# Substitutions in a minibinder against NapD

The target was the chaperone NapD from Hyphomicrobium.

Target sequence: MRDSDRGAVVHISSAVIRCLPAAVETVRGCIEALGMAEVVHVEGNKLIVIIEGPSSGTVGDCLTQISAYEGVVSAAMVYEQVEPAESAGEEA

Starting minibinder sequence: DDKESAFEVLKIAFLALIYIALRVIRRIKRRGGGDDAEEAIERVMSKFEERLERIFEALIDEDPADAEEAFEEAAEEFESLVEEILNR

Predicted complex (target, then binder):
Amino acid sequence: MRDSDRGAVVHISSAVIRCLPAAVETVRGCIEALGMAEVVHVEGNKLIVIIEGPSSGTVGDCLTQISAYEGVVSAAMVYEQVEPAESAGEEA
Amino acid sequence: DDKESAFEVLKIAFLALIYIALRVIRRIKRRGGGDDAEEAIERVMSKFEERLERIFEALIDEDPADAEEAFEEAAEEFESLVEEILNR
Repeated sequence: MRDSDRGAVVHISSAVIRCLPAAVETVRGCIEALGMAEVVHVEGNKLIVIIEGPSSGTVGDCLTQISAYEGVVSAAMVYEQVEPAESAGEEA
Repeated sequence: DDKESAFEVLKIAFLALIYIALRVIRRIKRRGGGDDAEEAIERVMSKFEERLERIFEALIDEDPADAEEAFEEAAEEFESLVEEILNR
């Protein structure tokens, strides 16, 4: 196997988390405590979350964990994007 | 079991797409290279428009008139939000 430049990547996903109305504040706090997910917008009892991780599997595990929190009705991914990690771009 | 209106479906989809687009745009700007950043932003916007068209097409089958009006309202909100962010 060659030591070719492997651009490190980050997987970025946006998801909509639907909560029971009384659970919104608690769920937001739990999500923000994960360290890899951020609540960027709240629309009633729906939360828009951005999740960043090193692989699709890591992001998917995060979404599954969120879907299991008390008061979460559903968690659905809307879009995912793969981007170069910050140090992978123009290093040569 | 709650059925959401076409407007609510499109609005939340717009917002979710806007926020991931903004996250990607910020990464591109942090990497530098102004001309490259503008081209990358245009590509992200083009992908966003294609995704929205697919969502709109799915909604038309259920209620074409409601979906068309909802799309116009959601598109106006999207343009307004993007303008605010790019002006900062």

Every structure and every effect on binding described here came from computational prediction, and none was measured.

## Design 1: A16V and I20V

With A16V and I20V in its first helix, the binder scored far below the starting design, which remained the incumbent, the best so far and the basis for the next design. Binder Ala16 had rested against target Val78 and made a backbone hydrogen bond to Ser14, while binder Ile20 had contacted target Ile12, Ser13, Ser14, Tyr79 and Glu80. The variant had no reliable placement, so neither valine could be singled out.

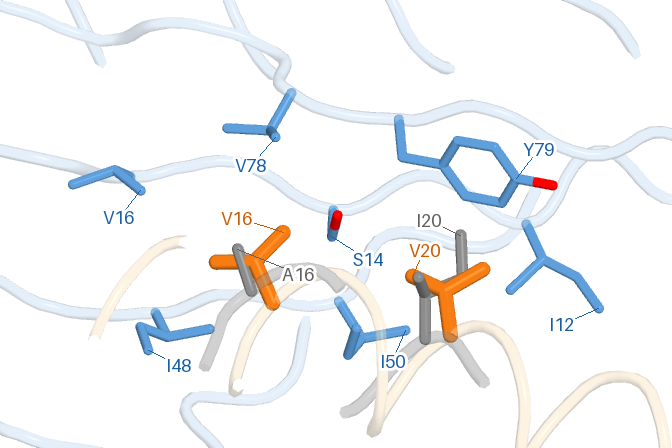
A16V and I20V near target Ser14, Ile48, Val78 and Tyr79, with old side chains in gray, new ones in orange and target residues in blue. Dashes in these pictures mark polar contacts in a single prediction; the text goes by what most predictions agree on, which may be fewer bonds.

## Design 2: I20V, R27L and K47I

Predicted affinity fell with I20V, R27L and K47I, and they were dropped. Binder Val20 no longer reached target Ser13 or Glu80, Leu27 traded a salt bridge with target Glu52 for contact with Ile12, and Ile47 in the second helix lost a glancing contact. Since this binder still docked with Val20, Val16 was the likelier source of the previous collapse.

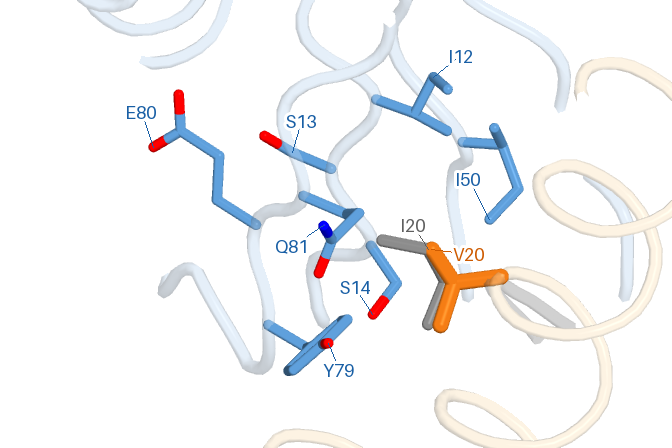
I20V among target Ile12, Ser13, Ser14, Tyr79 and Glu80.

## Design 3: K11M and R23Y

K11M and R23Y left predicted affinity essentially unchanged, and the incumbent stayed. Binder Met11 gave up a salt bridge to target Glu43. Tyr23 replaced salt bridges to target Glu38 and Glu52 with a hydrogen bond to Glu52, and lay against target Ile12 and Ile50. Either the ring compensated or those charge pairs contributed little.

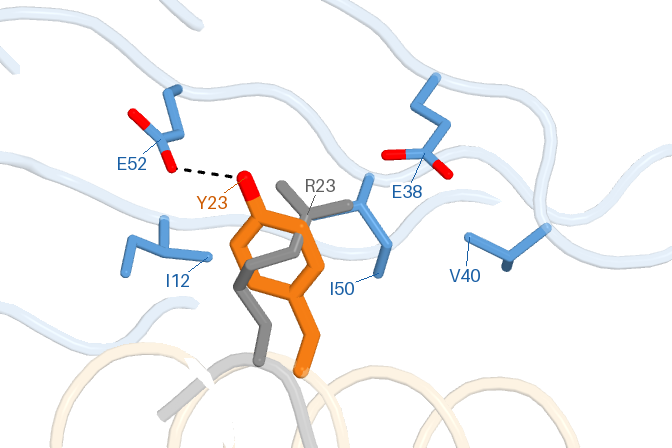
R23Y beside target Ile12, Glu38, Ile50 and Glu52.

## Design 4: L15Q and L17R

The design carrying L15Q and L17R scored below the incumbent. Binder Leu15 had covered target Ile48, which glutamine only grazed, and Arg17 kept target Tyr79 but lost Val78. Polar side chains were probably poor partners for these nonpolar parts of the target's strands.

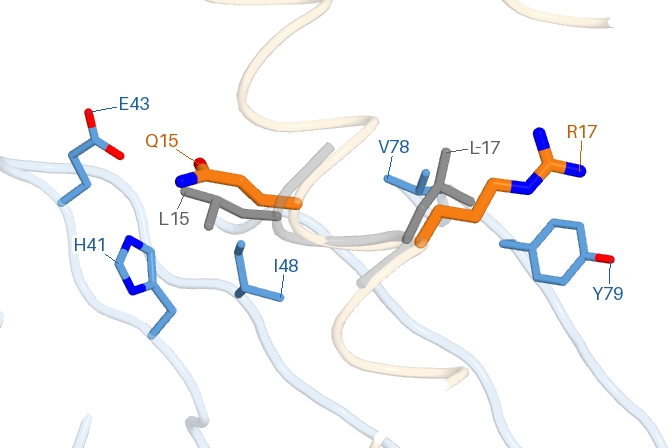
L15Q and L17R with target Ile48, Val78 and Tyr79.

## Design 5: A16Q, R27W, R30F and R31Y

Combining A16Q, R27W, R30F and R31Y sharply decreased predicted affinity, leaving no credible complex. Glutamine may have been too large for binder Ala16's place against target Val78. However, three aromatic rings also replaced arginines late in the first helix, including the partner of target Glu52, so the cause stayed uncertain.

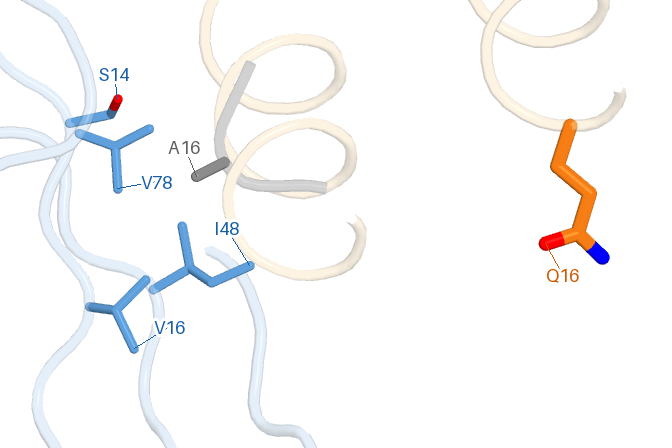
A16Q, laid onto the earlier design's pose, near target Ser14, Val16, Ile48 and Val78.

## Design 6: R23F and V24K

R23F and V24K together scored far below the incumbent, and the binder could not be placed with confidence. Phenylalanine could offer target Glu52 neither the salt bridge of binder Arg23 nor the hydrogen bond of the tolerated tyrosine. Lysine put a long, charged chain where binder Val24 had fitted against target Gln81 and Glu83. Either could have been responsible.

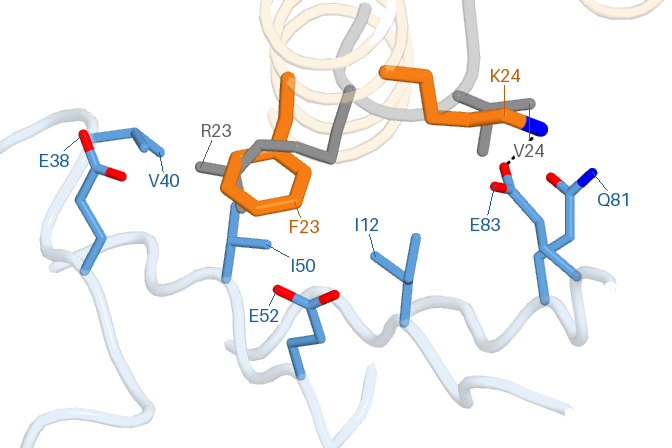
R23F and V24K near target Glu38, Glu52, Gln81 and Glu83.

## Design 7: E4L and I20M

Predicted affinity decreased with E4L and I20M. In the binder's opening loop, Leu4 lost the salt bridge to target Lys46. Met20 reached target Gln81 but left Ser14, and binder Ala16's hydrogen bond to that serine disappeared. The missing charge pair and an altered fit along the strand were both plausible costs.

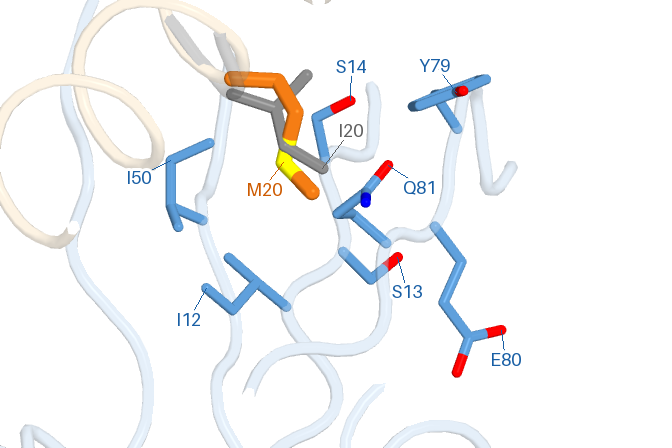
I20M among target Ile12, Ser14, Tyr79 and Gln81.

## Design 8: I12Q and Y19V

After I12Q and Y19V, predicted affinity fell steeply and no dependable binding mode remained. Binder Ile12 had sat among target Val16, Glu43, Lys46 and Ile48, while Tyr19 had covered target Val40 and hydrogen-bonded to His41. Making one polar and the other small probably removed too much nonpolar packing.

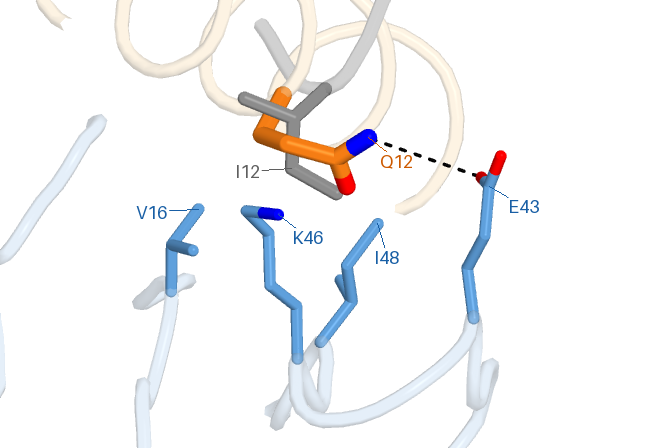
I12Q facing target Val16, Glu43, Lys46 and Ile48.

## Design 9: I12W, R31Q, E68Q and R88Q

With I12W, R31Q, E68Q and R88Q, predicted affinity rose, and all four passed into a new incumbent. Binder Trp12 kept isoleucine's partners and extended to target His41. Elsewhere, binder Glu8 gained a salt bridge to target Lys46, and Arg27 a hydrogen bond to the backbone of target Pro84.

Gln31 only brushed the target, and Gln68 and Gln88 made no lasting contact. The broad indole ring was therefore the likeliest contributor, though it was never tested alone.

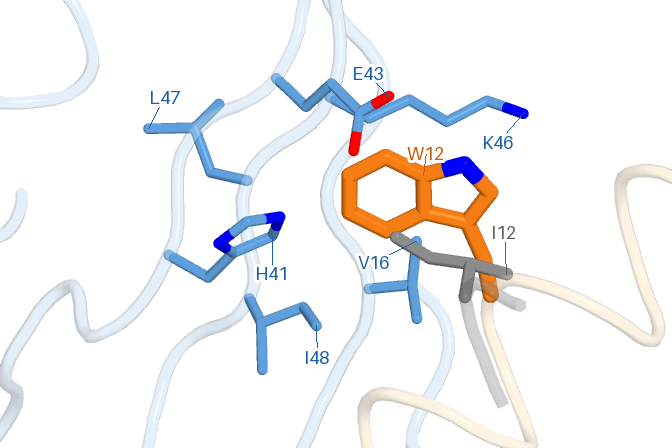
I12W against target Val16, His41, Glu43, Lys46 and Ile48.

## Design 10: W12L, A13R, Y19L and V24T

The set W12L, A13R, Y19L and V24T scored far below the new incumbent, without a trustworthy pose. It removed the binder's rings beside target His41, introduced a bulky charge near target Val78 and made the contact with target Gln81 and Glu83 more polar. These effects could not be separated.

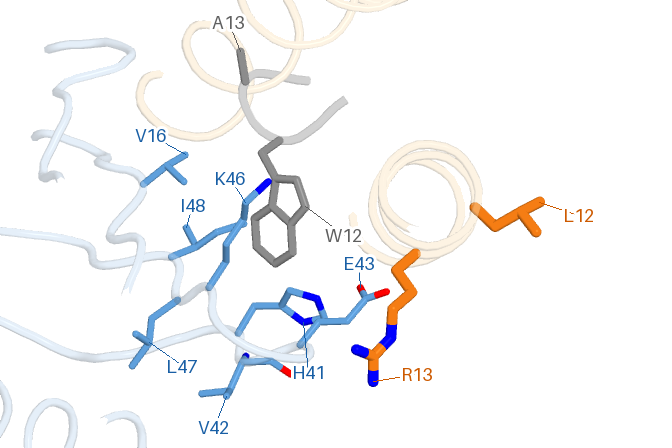
W12L and A13R, laid onto the earlier design's pose, near target Val16, His41 and Ile48.

## Design 11: I20Q, V24I and L86K

I20Q, V24I and L86K increased predicted affinity and were carried forward. Binder Gln20 hydrogen-bonded to the backbones of target Ile12 and Tyr79 and to Ser14, although Ala16 lost its own bond to that serine. An amide can both donate and accept hydrogen bonds, which probably suited the backbone groups available on these strands.

The larger Ile24 added contact with target Ile12 and may have shared the credit. Lys86, in the binder's third helix, had no steady partner on the target.

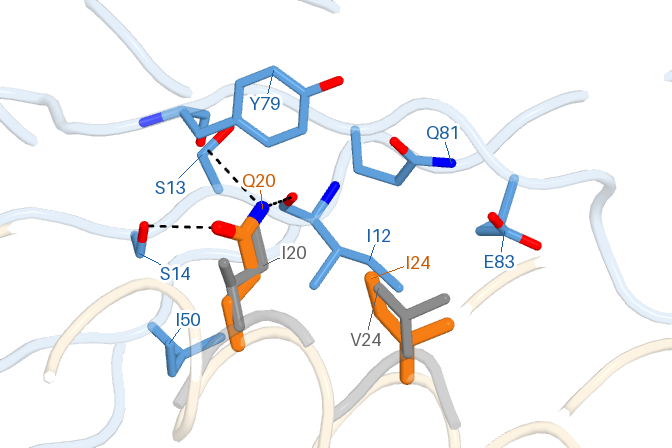
I20Q and V24I with target Ile12, Ser14, Tyr79, Gln81 and Glu83.

## Design 12: E8G, R27Q and R30F

Predicted affinity fell a long way with E8G, R27Q and R30F. Binder Gly8 lost the salt bridge to target Lys46, and Gln27 lost the hydrogen bond to target Pro84, while position 30 stayed out of contact. The first helix had apparently been loosened at both ends, and glycine may also have destabilized it.

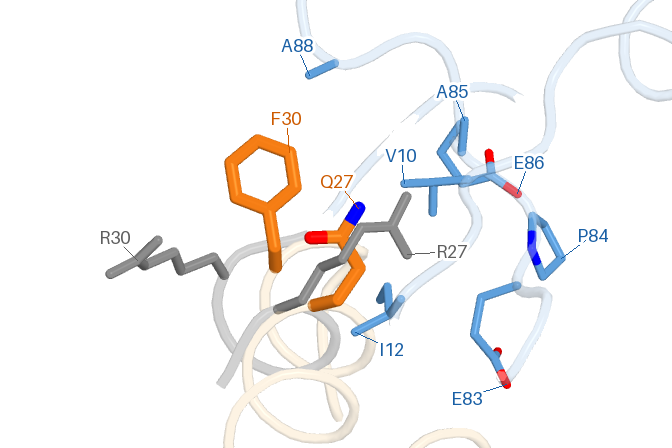
R27Q and R30F near target Val10, Pro84, Ala85 and Glu86.

## Design 13: K3A, Y19L and R51G

A binder with K3A, Y19L and R51G scored far below the incumbent. Leu19 retained target Val40 and Ile48 but lost His41, and position 3 remained outside the interface. In the second helix, Gly51 scarcely reached target Tyr79, which also lost contact with binder Phe48. The links to target Lys46 from Glu8 and to Pro84 from Arg27 vanished too, suggesting a wider disturbance.

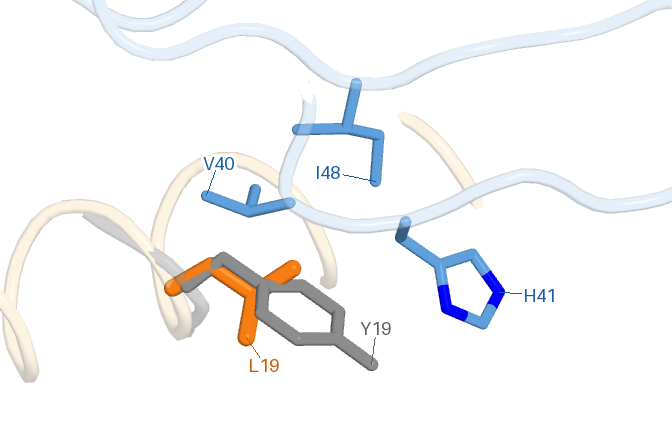
Y19L beside target Val40, His41 and Ile48.

## Design 14: A16D and R51E

A16D and R51E brought a large decrease in predicted affinity, and the complex became uncertain. Binder Ala16 had been tucked against target Ile48 and Val78, where burying a carboxylate would probably be costly. Reversing the charge of binder Arg51, beside target Tyr79, may have added to the damage.

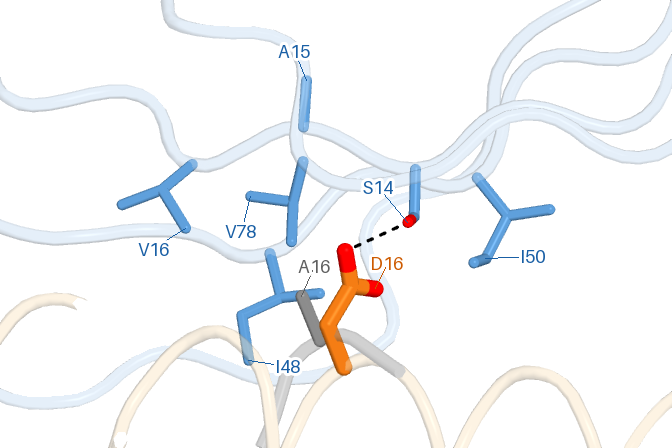
A16D among target Ser14, Val16, Ile48 and Val78.

## Design 15: A16Q, Q20R and R51A

With A16Q, Q20R and R51A, the design scored far below the incumbent and did not dock convincingly. Glutamine again enlarged binder position 16, arginine was unlikely to reproduce Gln20's hydrogen bonds, and Ala51 offered target Tyr79 little surface. Crowding at the middle of the first helix was a reasonable, unproven explanation.

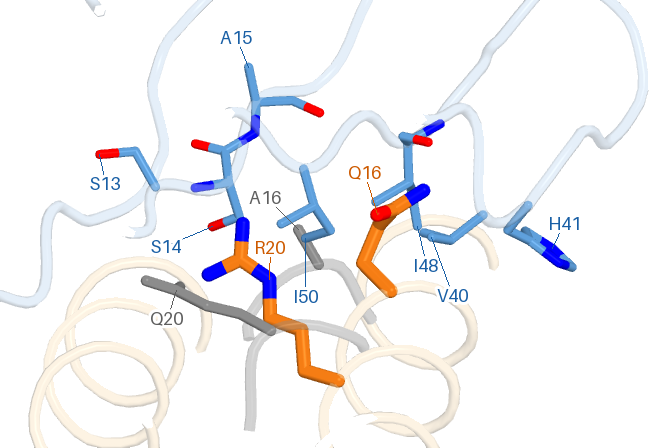
Q20R and A16Q, laid onto the earlier design's pose, near target Ser13, Ser14, Ile48 and Ile50.

## Design 16: Y19L and E77D

Y19L with E77D scored above the incumbent and replaced it. Binder Leu19 gave up tyrosine's hydrogen bond but stayed against target Val40, His41 and Ile48. Leu15 now settled onto target His41 and Ile48, and Arg27 onto target Ile12, while Asp77 in the third helix made no stable contact.

The smaller leucine may have let the helix seat more closely. Its success here suggested that the accompanying substitutions had driven the losses in designs 10 and 13.

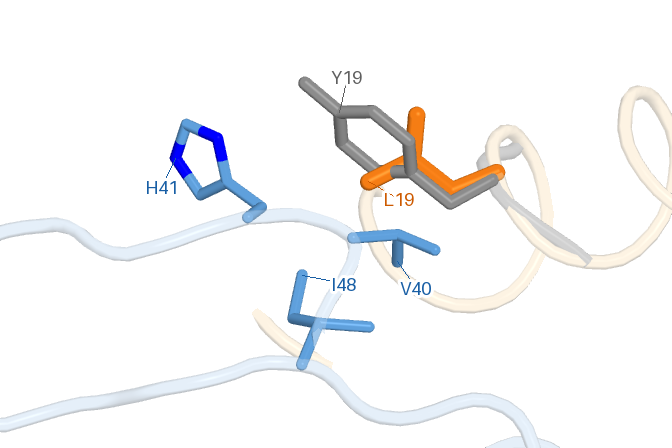
Y19L with target Val40, His41 and Ile48.

## Design 17: D1K, L15Y, A16N and R27W

Predicted affinity decreased greatly with D1K, L15Y, A16N and R27W, and no reliable arrangement emerged. Binder Asp1 had been outside the interface, but Leu15 and Ala16 had both met target Ile48, and Arg27 had bonded to the backbones of target Pro84 and Ala85. Once more, enlarging position 16 coincided with lost docking, although either new ring could have contributed.

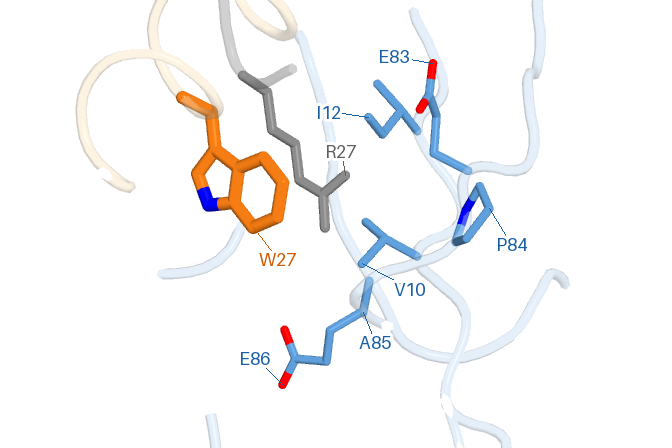
R27W near target Ile12, Pro84 and Ala85.

## Design 18: L17F, R27Y, Q31M and F48M

The combination of L17F, R27Y, Q31M and F48M scored far below the incumbent. Binder Phe17 lost target Val78, Tyr27 kept the bond to target Pro84 but not Ala85, and Met31 left target Glu86. In the second helix, Met48 withdrew from target Tyr79 and Gln81, and Arg51 also let go of Tyr79. New contacts elsewhere apparently could not make up for these losses.

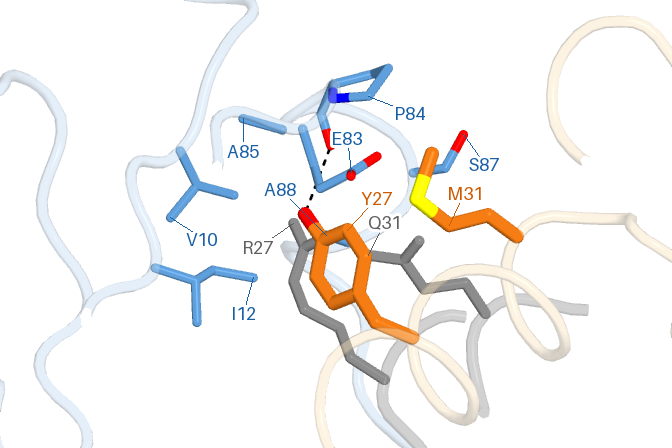
R27Y and Q31M near target Val10, Ile12, Glu83 and Pro84.

## Design 19: E4K, L19A, V44G and R51M

E4K, L19A, V44G and R51M made predicted affinity fall sharply. Binder Lys4 lost glutamate's salt bridges to target Arg18 and Lys46, and probably faced repulsion from them. Ala19 hardly reached the patch around target Val40 and Ile48, and Met51 lost target Tyr79. Gly44 may also have weakened the second helix. Salt bridges gained at target Glu83 and Glu86 did not rescue the design.

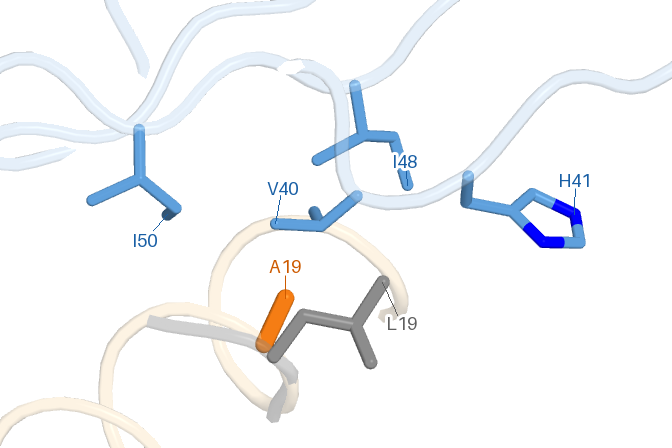
L19A facing target Val40, His41, Ile48 and Ile50.

## The final design

Design 16 was the best overall and scored far above the start. It carried I12W, Y19L, I20Q, V24I, R31Q, E68Q, E77D, L86K and R88Q.

Final sequence: DDKESAFEVLKWAFLALILQALRIIRRIKRQGGGDDAEEAIERVMSKFEERLERIFEALIDEDPADAQEAFEEAAEDFESLVEEIKNQ

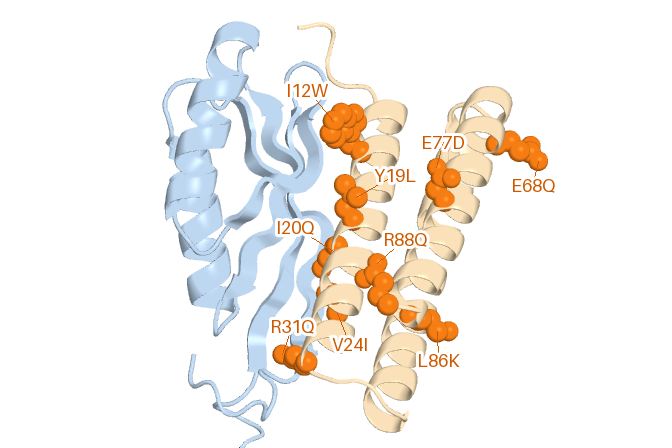
The whole final complex, with the target in pale blue, the binder in pale orange and side chains that differ from the start as orange spheres.

## What NapD wants from a binder

The predictions favored a first helix with a nonpolar face against the target's strands. That meant a broad tryptophan at binder position 12, leucines at 15, 17 and 19, and isoleucine at 24. Within that face, they favored a small alanine at 16 and a glutamine at 20 able to hydrogen-bond to the target's backbone.

Around this core, the preferred binder had glutamates at 4 and 8 near target Lys46, with Glu4 also reaching target Arg18, and an arginine at 27 bonding to target Pro84 and Ala85. Phe48 and Arg51 on the second helix held target Tyr79. Binder position 23 accepted arginine or tyrosine, both able to bond to target Glu52.

The predictions argued against enlarging binder position 16, making the nonpolar contacts polar, shrinking position 19 below leucine, or removing the outer polar links and second-helix contacts. Because every design combined substitutions, each of these single-position preferences remained an inference.